# Substitutions in a minibinder against an Amycolatopsis ASCH domain protein

The target is an ASCH domain-containing protein from Amycolatopsis, and the sequence used may be a single domain of it. Its site combines a loop running from Pro27 to Asn33, acidic loop residues around Asp53, and a helix carrying Tyr117 and Asp118. The binder is a helical minibinder of 69 residues. All structures and outcomes here are computational, coming from prediction rather than from an assay.

Target sequence: MTDQKEFRRACYEAARRTRGKVTRFVPSEVARNFETGEIAFDHRTVAVLWTQDGDEGGSREILGIADAFITFGTITFVDEPGLLAVLGELLPGHRLYSRAELEAPIDLTAPRWRNHYDAQYWKPDCLGKVLFSCWD

Starting binder: MTVEEAAAIIDDLIKRLQRPADSAEAERVVRLMEFYLERATGDEGHMNAVSRRLRRARRVLARLREREQ

Here is the predicted structure of the unmutated complex.
């Protein structure tokens, strides 16, 4: 439903409402399931994470917030509840994940993950790295 | 064919989507991915993982088509 243009417009408006500035966008790829919208604030820049492939059994359209410095296999989730709440208003129907939810450890033996091929292969340490994945 | 065999072929196809020349090239890649996945059987988790890759590839194709309009 939501497309890349709608996501990007929401990032601009959310930045305006929270007194940040959008600095760049990084599109999703086949191996990187999420879009990023970087928003700079006074002394830190964050990345709004957006994917339509976040969950096999629930809502696929999800949002989260991370530190803007994302390298291969390294995502540091952060708390920006004001920004996340505004994004939820602008992109209704999206599941909003807090830092605490994204950092929750994964039990790879649990039924949800037991047959998840990528999770078993790459063995991510938290939920956020499954939902916002950059497997190679 | 097994899902392992199809996945190996599909992984090579995905590399062509990193910098596709145009939507016609991306469409050819997507159609090949569909062809191999349609004929693959095997572990359900692995089949689901390959299906996710196809869904993402279709989005890449859709974006390229939109930009070319």
């Amino acid at each position: 439903m939501t497309d890349q243009k709608e996501f990007r417009r929401a990032c601009y408006e959310a930045a305006r409402r929270t007194r940040g500035k959008v600095t760049r966008f990084v599109p999703s790829e086949v191996a990187r399931n999420f879009e990023t919208g970087e928003i700079a604030f006074d002394h830190r820049t964050v990345a709004v994470l957006w994917t339509q492939d976040g969950d096999e059994g629930g809502s696929r359209e999800i949002l989260g917030i991370a530190d803007a410095f994302i390298t291969f296999g390294t995502i540091t989730f952060v708390d920006e509840p004001g920004l996340l709440a505004v994004l939820g208003e602008l992109l209704p129907g999206h599941r909003l994940y807090s830092r605490a939810e994204l950092e929750a450890p994964i039990d790879l033996t649990a039924p949800r993950w037991r047959n998840h091929y990528d999770a078993q292969y790459w063995k991510p340490d938290c939920l956020g790295k499954v939902l916002f994945s950059c497997w190679d | 064919m097994t899902v392992e065999e199809a996945a190996a072929i599909i992984d090579d196809l995905i590399k062509r989507l990193q910098r596709p020349a145009d939507s016609a090239e991306a469409e050819r890649v997507v159609r090949l991915m569909e062809f191999y996945l349609e004929r693959a059987t095997g572990d359900e988790g692995h089949m689901n993982a390959v299906s996710r890759r196809l869904r993402r590839a279709r989005r890449v194709l859709a974006r390229l088509r939109e930009r070319e309009q």

Each trial alters the best design so far, called the incumbent, and is compared with it. All substitutions are in the binder.

## Trial 1: H46F, V50T, V60Q and E66A

All four positions lie in helix 3. His46 packs against target Tyr117, Val50 has no steady contact, and Val60 grazes target Val30. Glu66 pairs with target Lys5 but also lies near the like-charged Asp3.

Predicted binding of this variant shows a large loss relative to the incumbent. No reliable pose emerges, and the loss cannot be assigned to any one substitution.

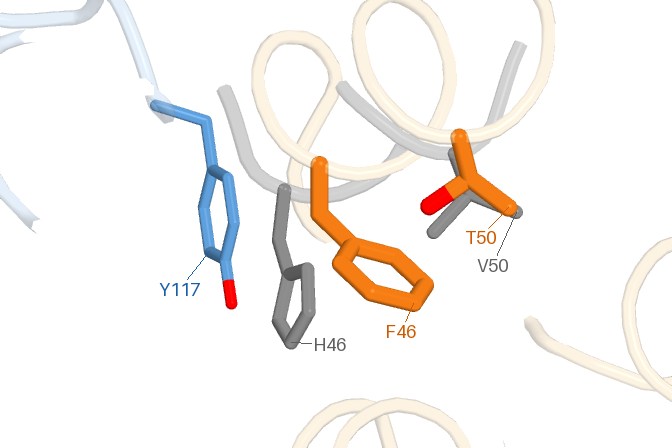
H46F and V50T near target Tyr117, with old side chains in gray, new ones in orange and target residues in blue. The close-ups each come from a single predicted structure, whose polar contacts are dashed; some don't hold up in repeat predictions, and the text doesn't count them.

## Trial 2: R56N

Arg56, in helix 3, hydrogen-bonds to the backbone of target Val30, packs against Val30 and Asn33, and forms a salt bridge with Asp53.

The R56N variant seems, in the model, to bind less strongly than the incumbent. Its placement on the target is uncertain. A short, polar asparagine may offer too little surface to cover Val30 and Asn33.

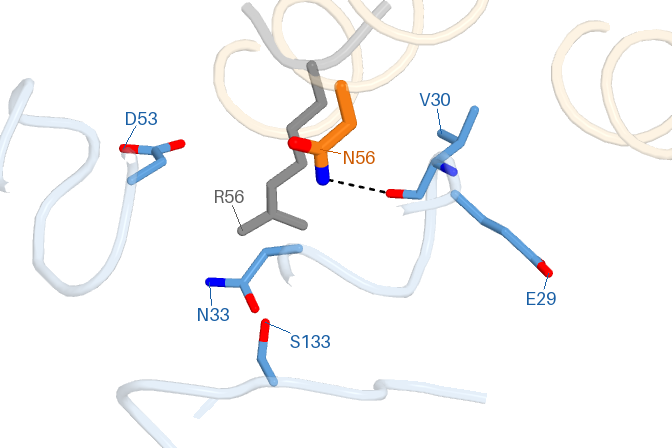
R56N with target Glu29, Val30, Asn33, Asp53 and Ser133.

## Trial 3: Q18Y

Gln18 sits in the loop after helix 1 and has no steady contact with the target.

The Q18Y variant is expected to bind far more tightly, and it becomes the incumbent. Tyr18 itself only brushes target Val30 and Ala31, but the pose shifts. Binder Asp11 now hydrogen-bonds to target Tyr117, Ile14 moves from target Val30 to Tyr117, and Lys15 packs against target Tyr121. The gain probably comes from this reseating of helix 1 against the target's tyrosines.

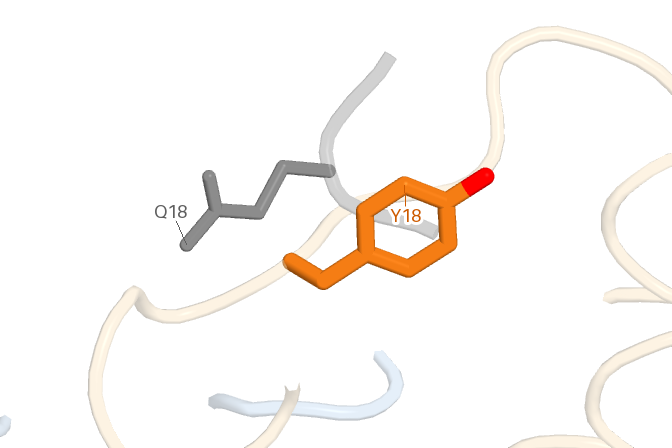
Q18Y, with the old binder laid onto the new pose and no target residue close enough to draw.

## Trial 4: R52L

Arg52, in helix 3, forms a salt bridge with target Asp118.

In the prediction, R52L underperforms the incumbent by a wide margin, and the binder finds no dependable pose. A branched, wholly nonpolar side chain may be a poor match for this acidic part of the target.

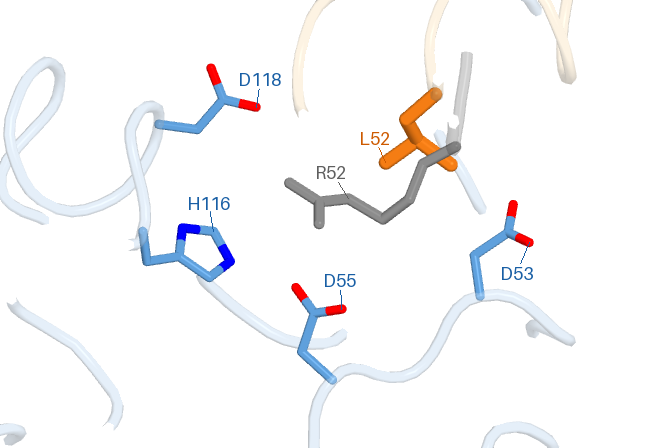
R52L with target Asp53, Asp55, His116 and Asp118.

## Trial 5: A57L

Ala57, in helix 3, makes only glancing contact with target Val30.

Computed binding for A57L shows a gain, and the substitution is carried forward alongside Q18Y. Leu57 packs against target Val30, while binder Pro20 loses its contact with that residue. The larger side chain likely covers the nonpolar valine better than alanine can.

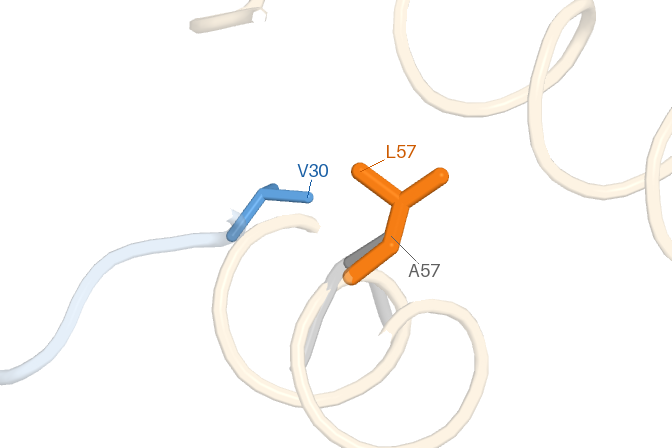
A57L with target Val30.

## Trial 6: I9E

Ile9, in helix 1, has no steady target contact.

The I9E variant appears to match the incumbent in predicted strength and is not retained. Glu9 also stays clear of the target, which probably explains why the added charge is tolerated.

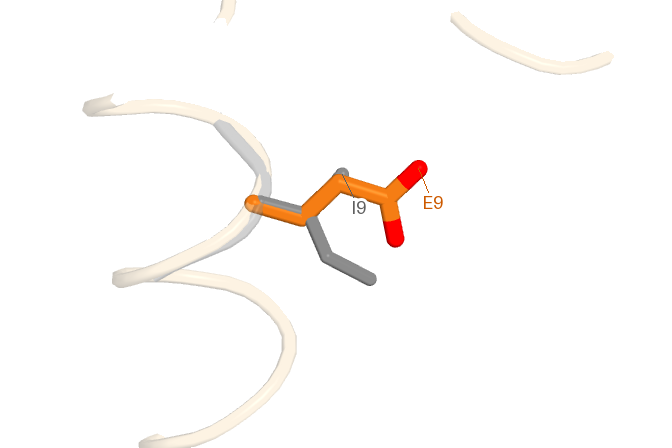
I9E, with no target residue close enough to draw.

## Trial 7: E66A

Glu66, near the end of helix 3, pairs with target Lys5 in the starting design but has no steady partner in the incumbent.

By the prediction, E66A should bind about as well as the incumbent, which stays in place. Ala66 makes no steady contact either, so this position appears to contribute little in the present pose.

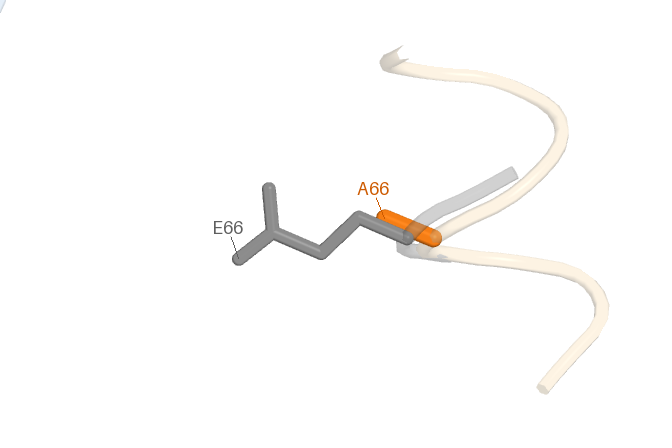
E66A, with no target residue near enough to show.

## Trial 8: L17V, R52F, R56Q and R63A

Leu17, in the loop after helix 1, packs against target Ala31, Trp122, Trp135 and Asp136. In helix 3, Arg52 pairs with target Glu56 and Asp118. Arg56 hydrogen-bonds to the backbone of target Glu29 and Val30 while keeping its Val30, Asn33 and Asp53 contacts. Arg63 rests on target Pro27, hydrogen-bonds to the Ser28 backbone and pairs with Glu29.

The modelled variant falls far short of the incumbent, and its pose shifts. Val17 retains only target Asp136, and Ala63 has no steady contact. Phe52 lies against target Asn33 and Asp53, while Gln56 packs on Val30 and Asn33 and hydrogen-bonds to Asp53. Lost tryptophan packing and lost salt bridges are both plausible causes, but the trial cannot separate them.

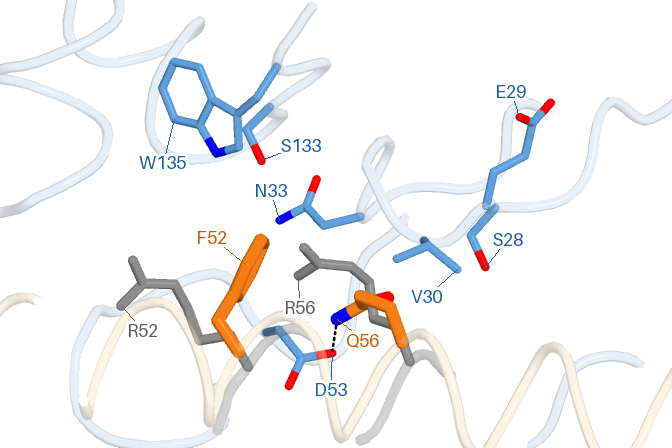
R56Q and R52F with target Ser28, Glu29, Val30, Asn33, Asp53, Ser133 and Trp135.

## Trial 9: A49L

Ala49, in helix 3, packs against target Tyr117.

For A49L, the predicted result is a large loss relative to the incumbent. The model cannot place the variant with confidence. Alanine already reaches the tyrosine, so leucine probably crowds a gap that suits a small side chain.

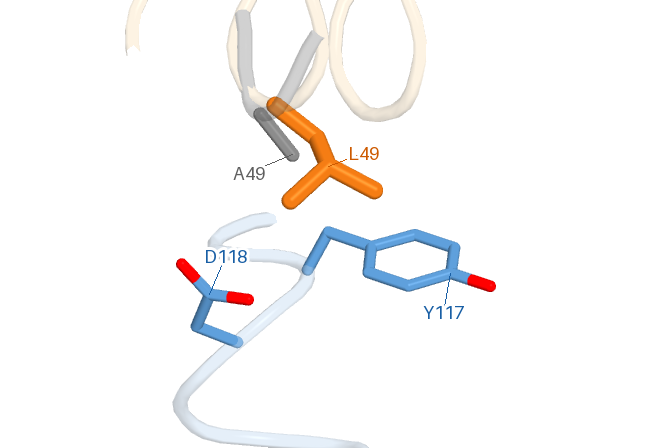
A49L with target Tyr117 and Asp118.

## Trial 10: L17Y

Binder Leu17 nestles among target Ala31, Trp122, Trp135 and Asp136.

It seems from the model that L17Y binds far less strongly than the incumbent. Tyr17 has no steady target contact. In addition, binder Arg56 loses its hydrogen bond to the target Glu29 backbone, and Arg63 loses Pro27 and Glu29. The ring likely does not fit where leucine sits, and the disturbance appears to spread to helix 3.

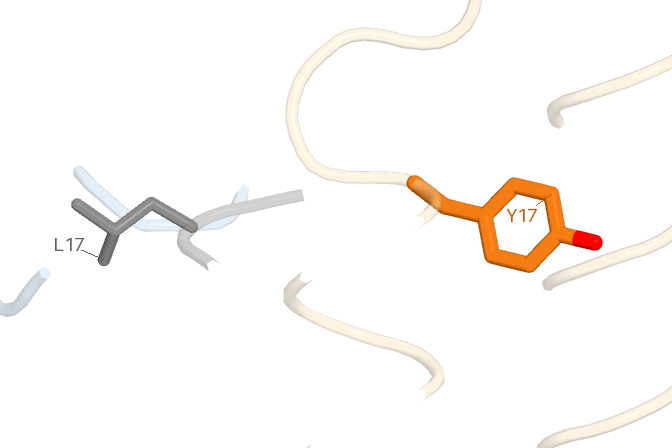
L17Y, with the old binder laid onto the new pose and no target residue close enough to draw.

## Trial 11: L17M, R19L, R52V and L57E

In the binder's loop, Leu17 contacts target Ala31, Trp122, Trp135 and Asp136, and Arg19 pairs with target Glu29. In helix 3, Arg52 pairs with target Glu56 and Asp118, and Leu57 covers target Val30.

This variant is expected to bind much less tightly than the incumbent, and no reliable pose is found. Removing arginines and adding a glutamate beside nonpolar Val30 may suit this acidic surface poorly, though no single substitution is isolated.

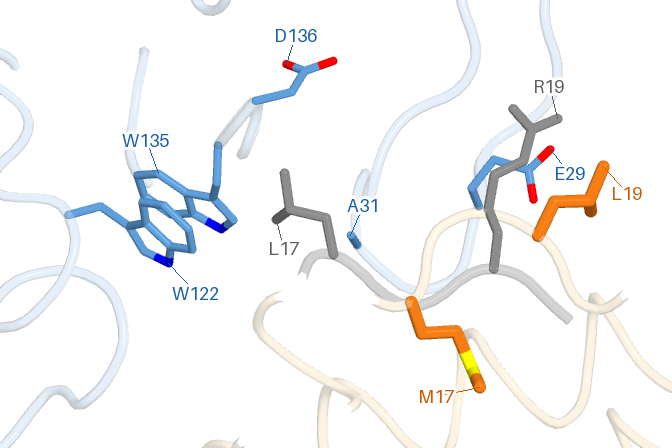
L17M and R19L, laid onto the earlier design's pose, with target Glu29, Ala31, Trp122, Trp135 and Asp136.

## Trial 12: E44K

Glu44, early in helix 3, just grazes target Asn115.

In the model, E44K performs like the incumbent and is not carried forward. Lys44 has no steady contact, so the charge reversal probably lies too far toward the rim to matter.

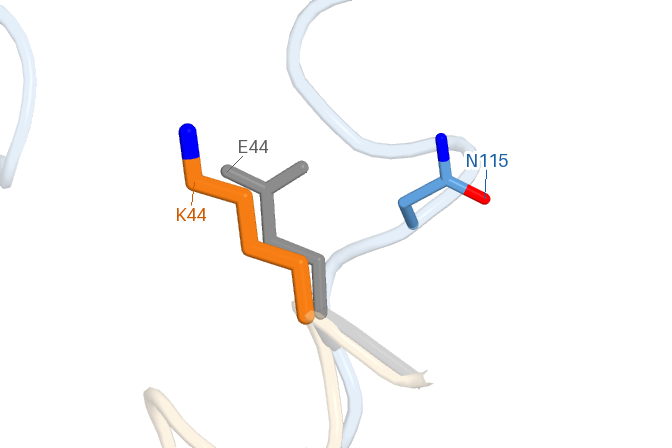
E44K with target Asn115.

## Trial 13: I9E, V30I, H46F and R59S

The binder's Ile9 (helix 1) and its own Val30 (helix 2) have no steady target contacts. In helix 3, His46 packs against target Tyr117, and Arg59 forms a salt bridge with target Asp53.

Predicted binding shows a gain, and all four substitutions enter the incumbent. Phe46 packs against target Tyr117, while Glu9, Ile30 and Ser59 make no steady contact. Binder Arg52 gains packing on target Asp53. Better aromatic packing is one possible cause, but H46F is not tested alone and also appears in the much poorer variant of trial 1. I9E is neutral by itself, so the source of the gain remains open.

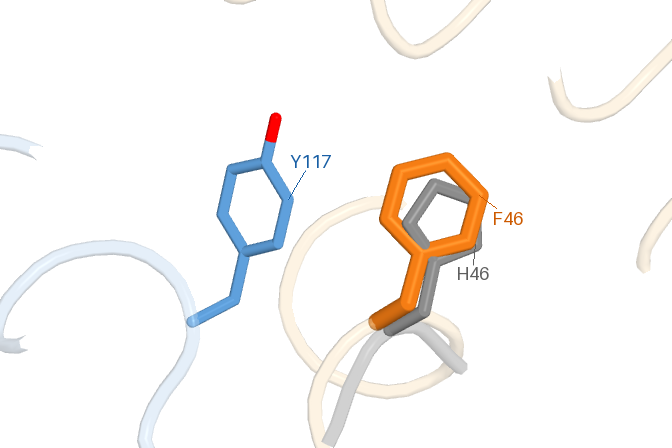
H46F with target Tyr117.

## Trial 14: R56L

Binder Arg56 hydrogen-bonds to the backbone of target Glu29 and Val30, packs against both and against Asn33, and pairs with Asp53.

The R56L variant seems to bind about as strongly in the model, and the incumbent is unchanged. Leu56 keeps the packing on target Val30 and Asn33 without the polar bonds, and binder Arg55 comes near the like-charged target Arg60. Set beside R56N, this suggests that covering the loop matters more here than charge, although the two trials start from different incumbents.

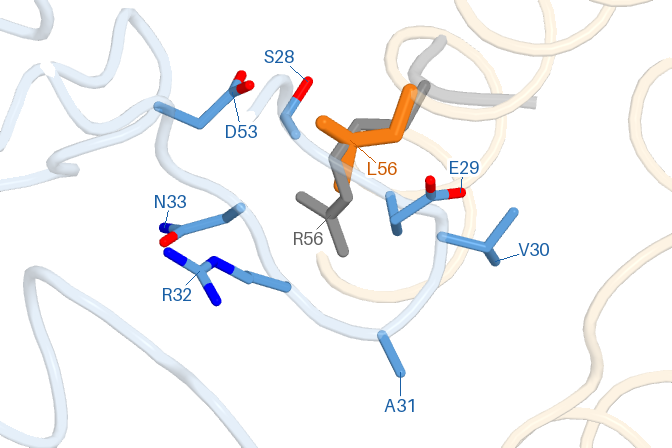
R56L with target Ser28 through Asn33 and Asp53.

## Trial 15: I14M, K15E, R53Y and R63L

In helix 1, Ile14 packs against target Tyr117 and Lys15 against target Tyr121. In helix 3, Arg53 lies on target Val30 and pairs with Asp118, while Arg63 engages target Pro27, Ser28 and Glu29.

According to the prediction, this variant should bind far less tightly than the incumbent. Its pose is unresolved. The loss of positive charge facing an acidic site may contribute, but the individual effects are unknown.

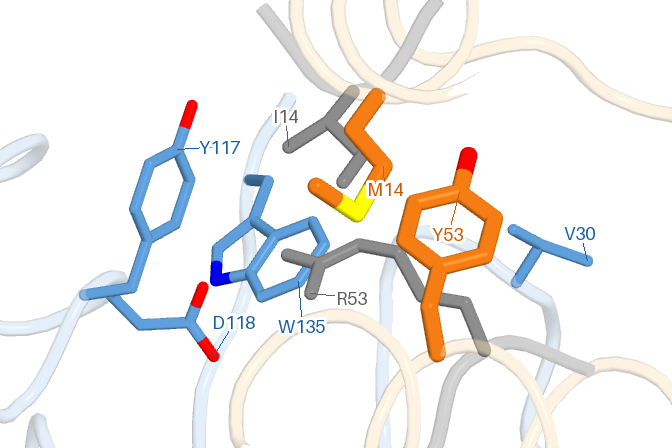
R53Y and I14M with target Val30, Tyr117, Asp118 and Trp135.

## Trial 16: R52Y

In the incumbent, binder Arg52 packs against target Asp53 and forms a salt bridge with Asp55.

The R52Y variant is computed to perform like the incumbent and is not adopted. Tyr52 keeps the packing on target Asp53 without the salt bridge, so charge appears dispensable here. Tyrosine's reach and polar tip may suit the acidic surroundings better than leucine does, although R52L is tested in an earlier design.

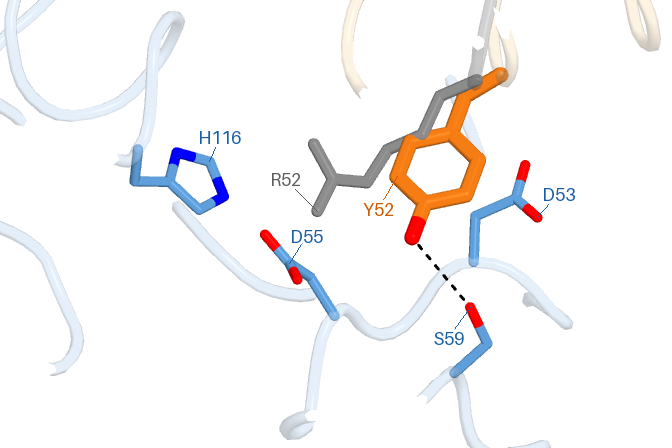
R52Y with target Asp53, Asp55, Ser59 and His116.

## The final design

The best design is that of trial 13, carrying I9E, Q18Y, V30I, H46F, A57L and R59S. It is predicted to bind far better than the starting binder, with a confidently modelled interface.

Final binder: MTVEEAAAEIDDLIKRLYRPADSAEAERVIRLMEFYLERATGDEGFMNAVSRRLRRLRSVLARLREREQ

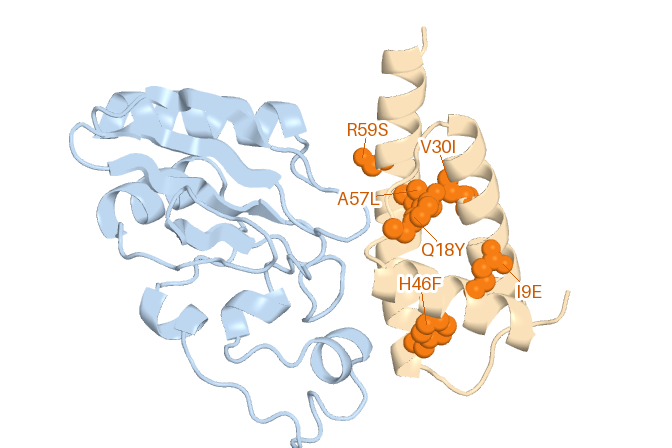
The final complex, with the target in pale blue, the binder in pale orange and side chains that differ from the start as orange spheres.

## What the target wants from a binder

The predictions favor close packing on the target's aromatic residues and on its Val30. Binder Leu17 fits against target Trp122 and Trp135. Target Tyr117 takes packing from binder Ile14, Phe46 and a small Ala49, plus a hydrogen bond from Asp11, while binder Lys15 rests on target Tyr121. Leucine at binder position 57 covers target Val30. Tyrosine at binder position 18 gives the large predicted gain, apparently by changing the pose.

Arginines complement the acidic residues around these patches: binder Arg19 and Arg63 pair with target Glu29, Arg53 with Asp118, and Arg55 with Asp53. None of these four is tested alone, and not every salt bridge appears necessary. Binder position 56 accepts arginine or leucine, and position 52 arginine or tyrosine, while positions 9, 44 and 66 tolerate the changes tried.

The predictions disfavor tyrosine at binder position 17, leucine at 49 or 52, and asparagine at 56. Every variant that replaces several interface arginines at once is also predicted to bind far more weakly.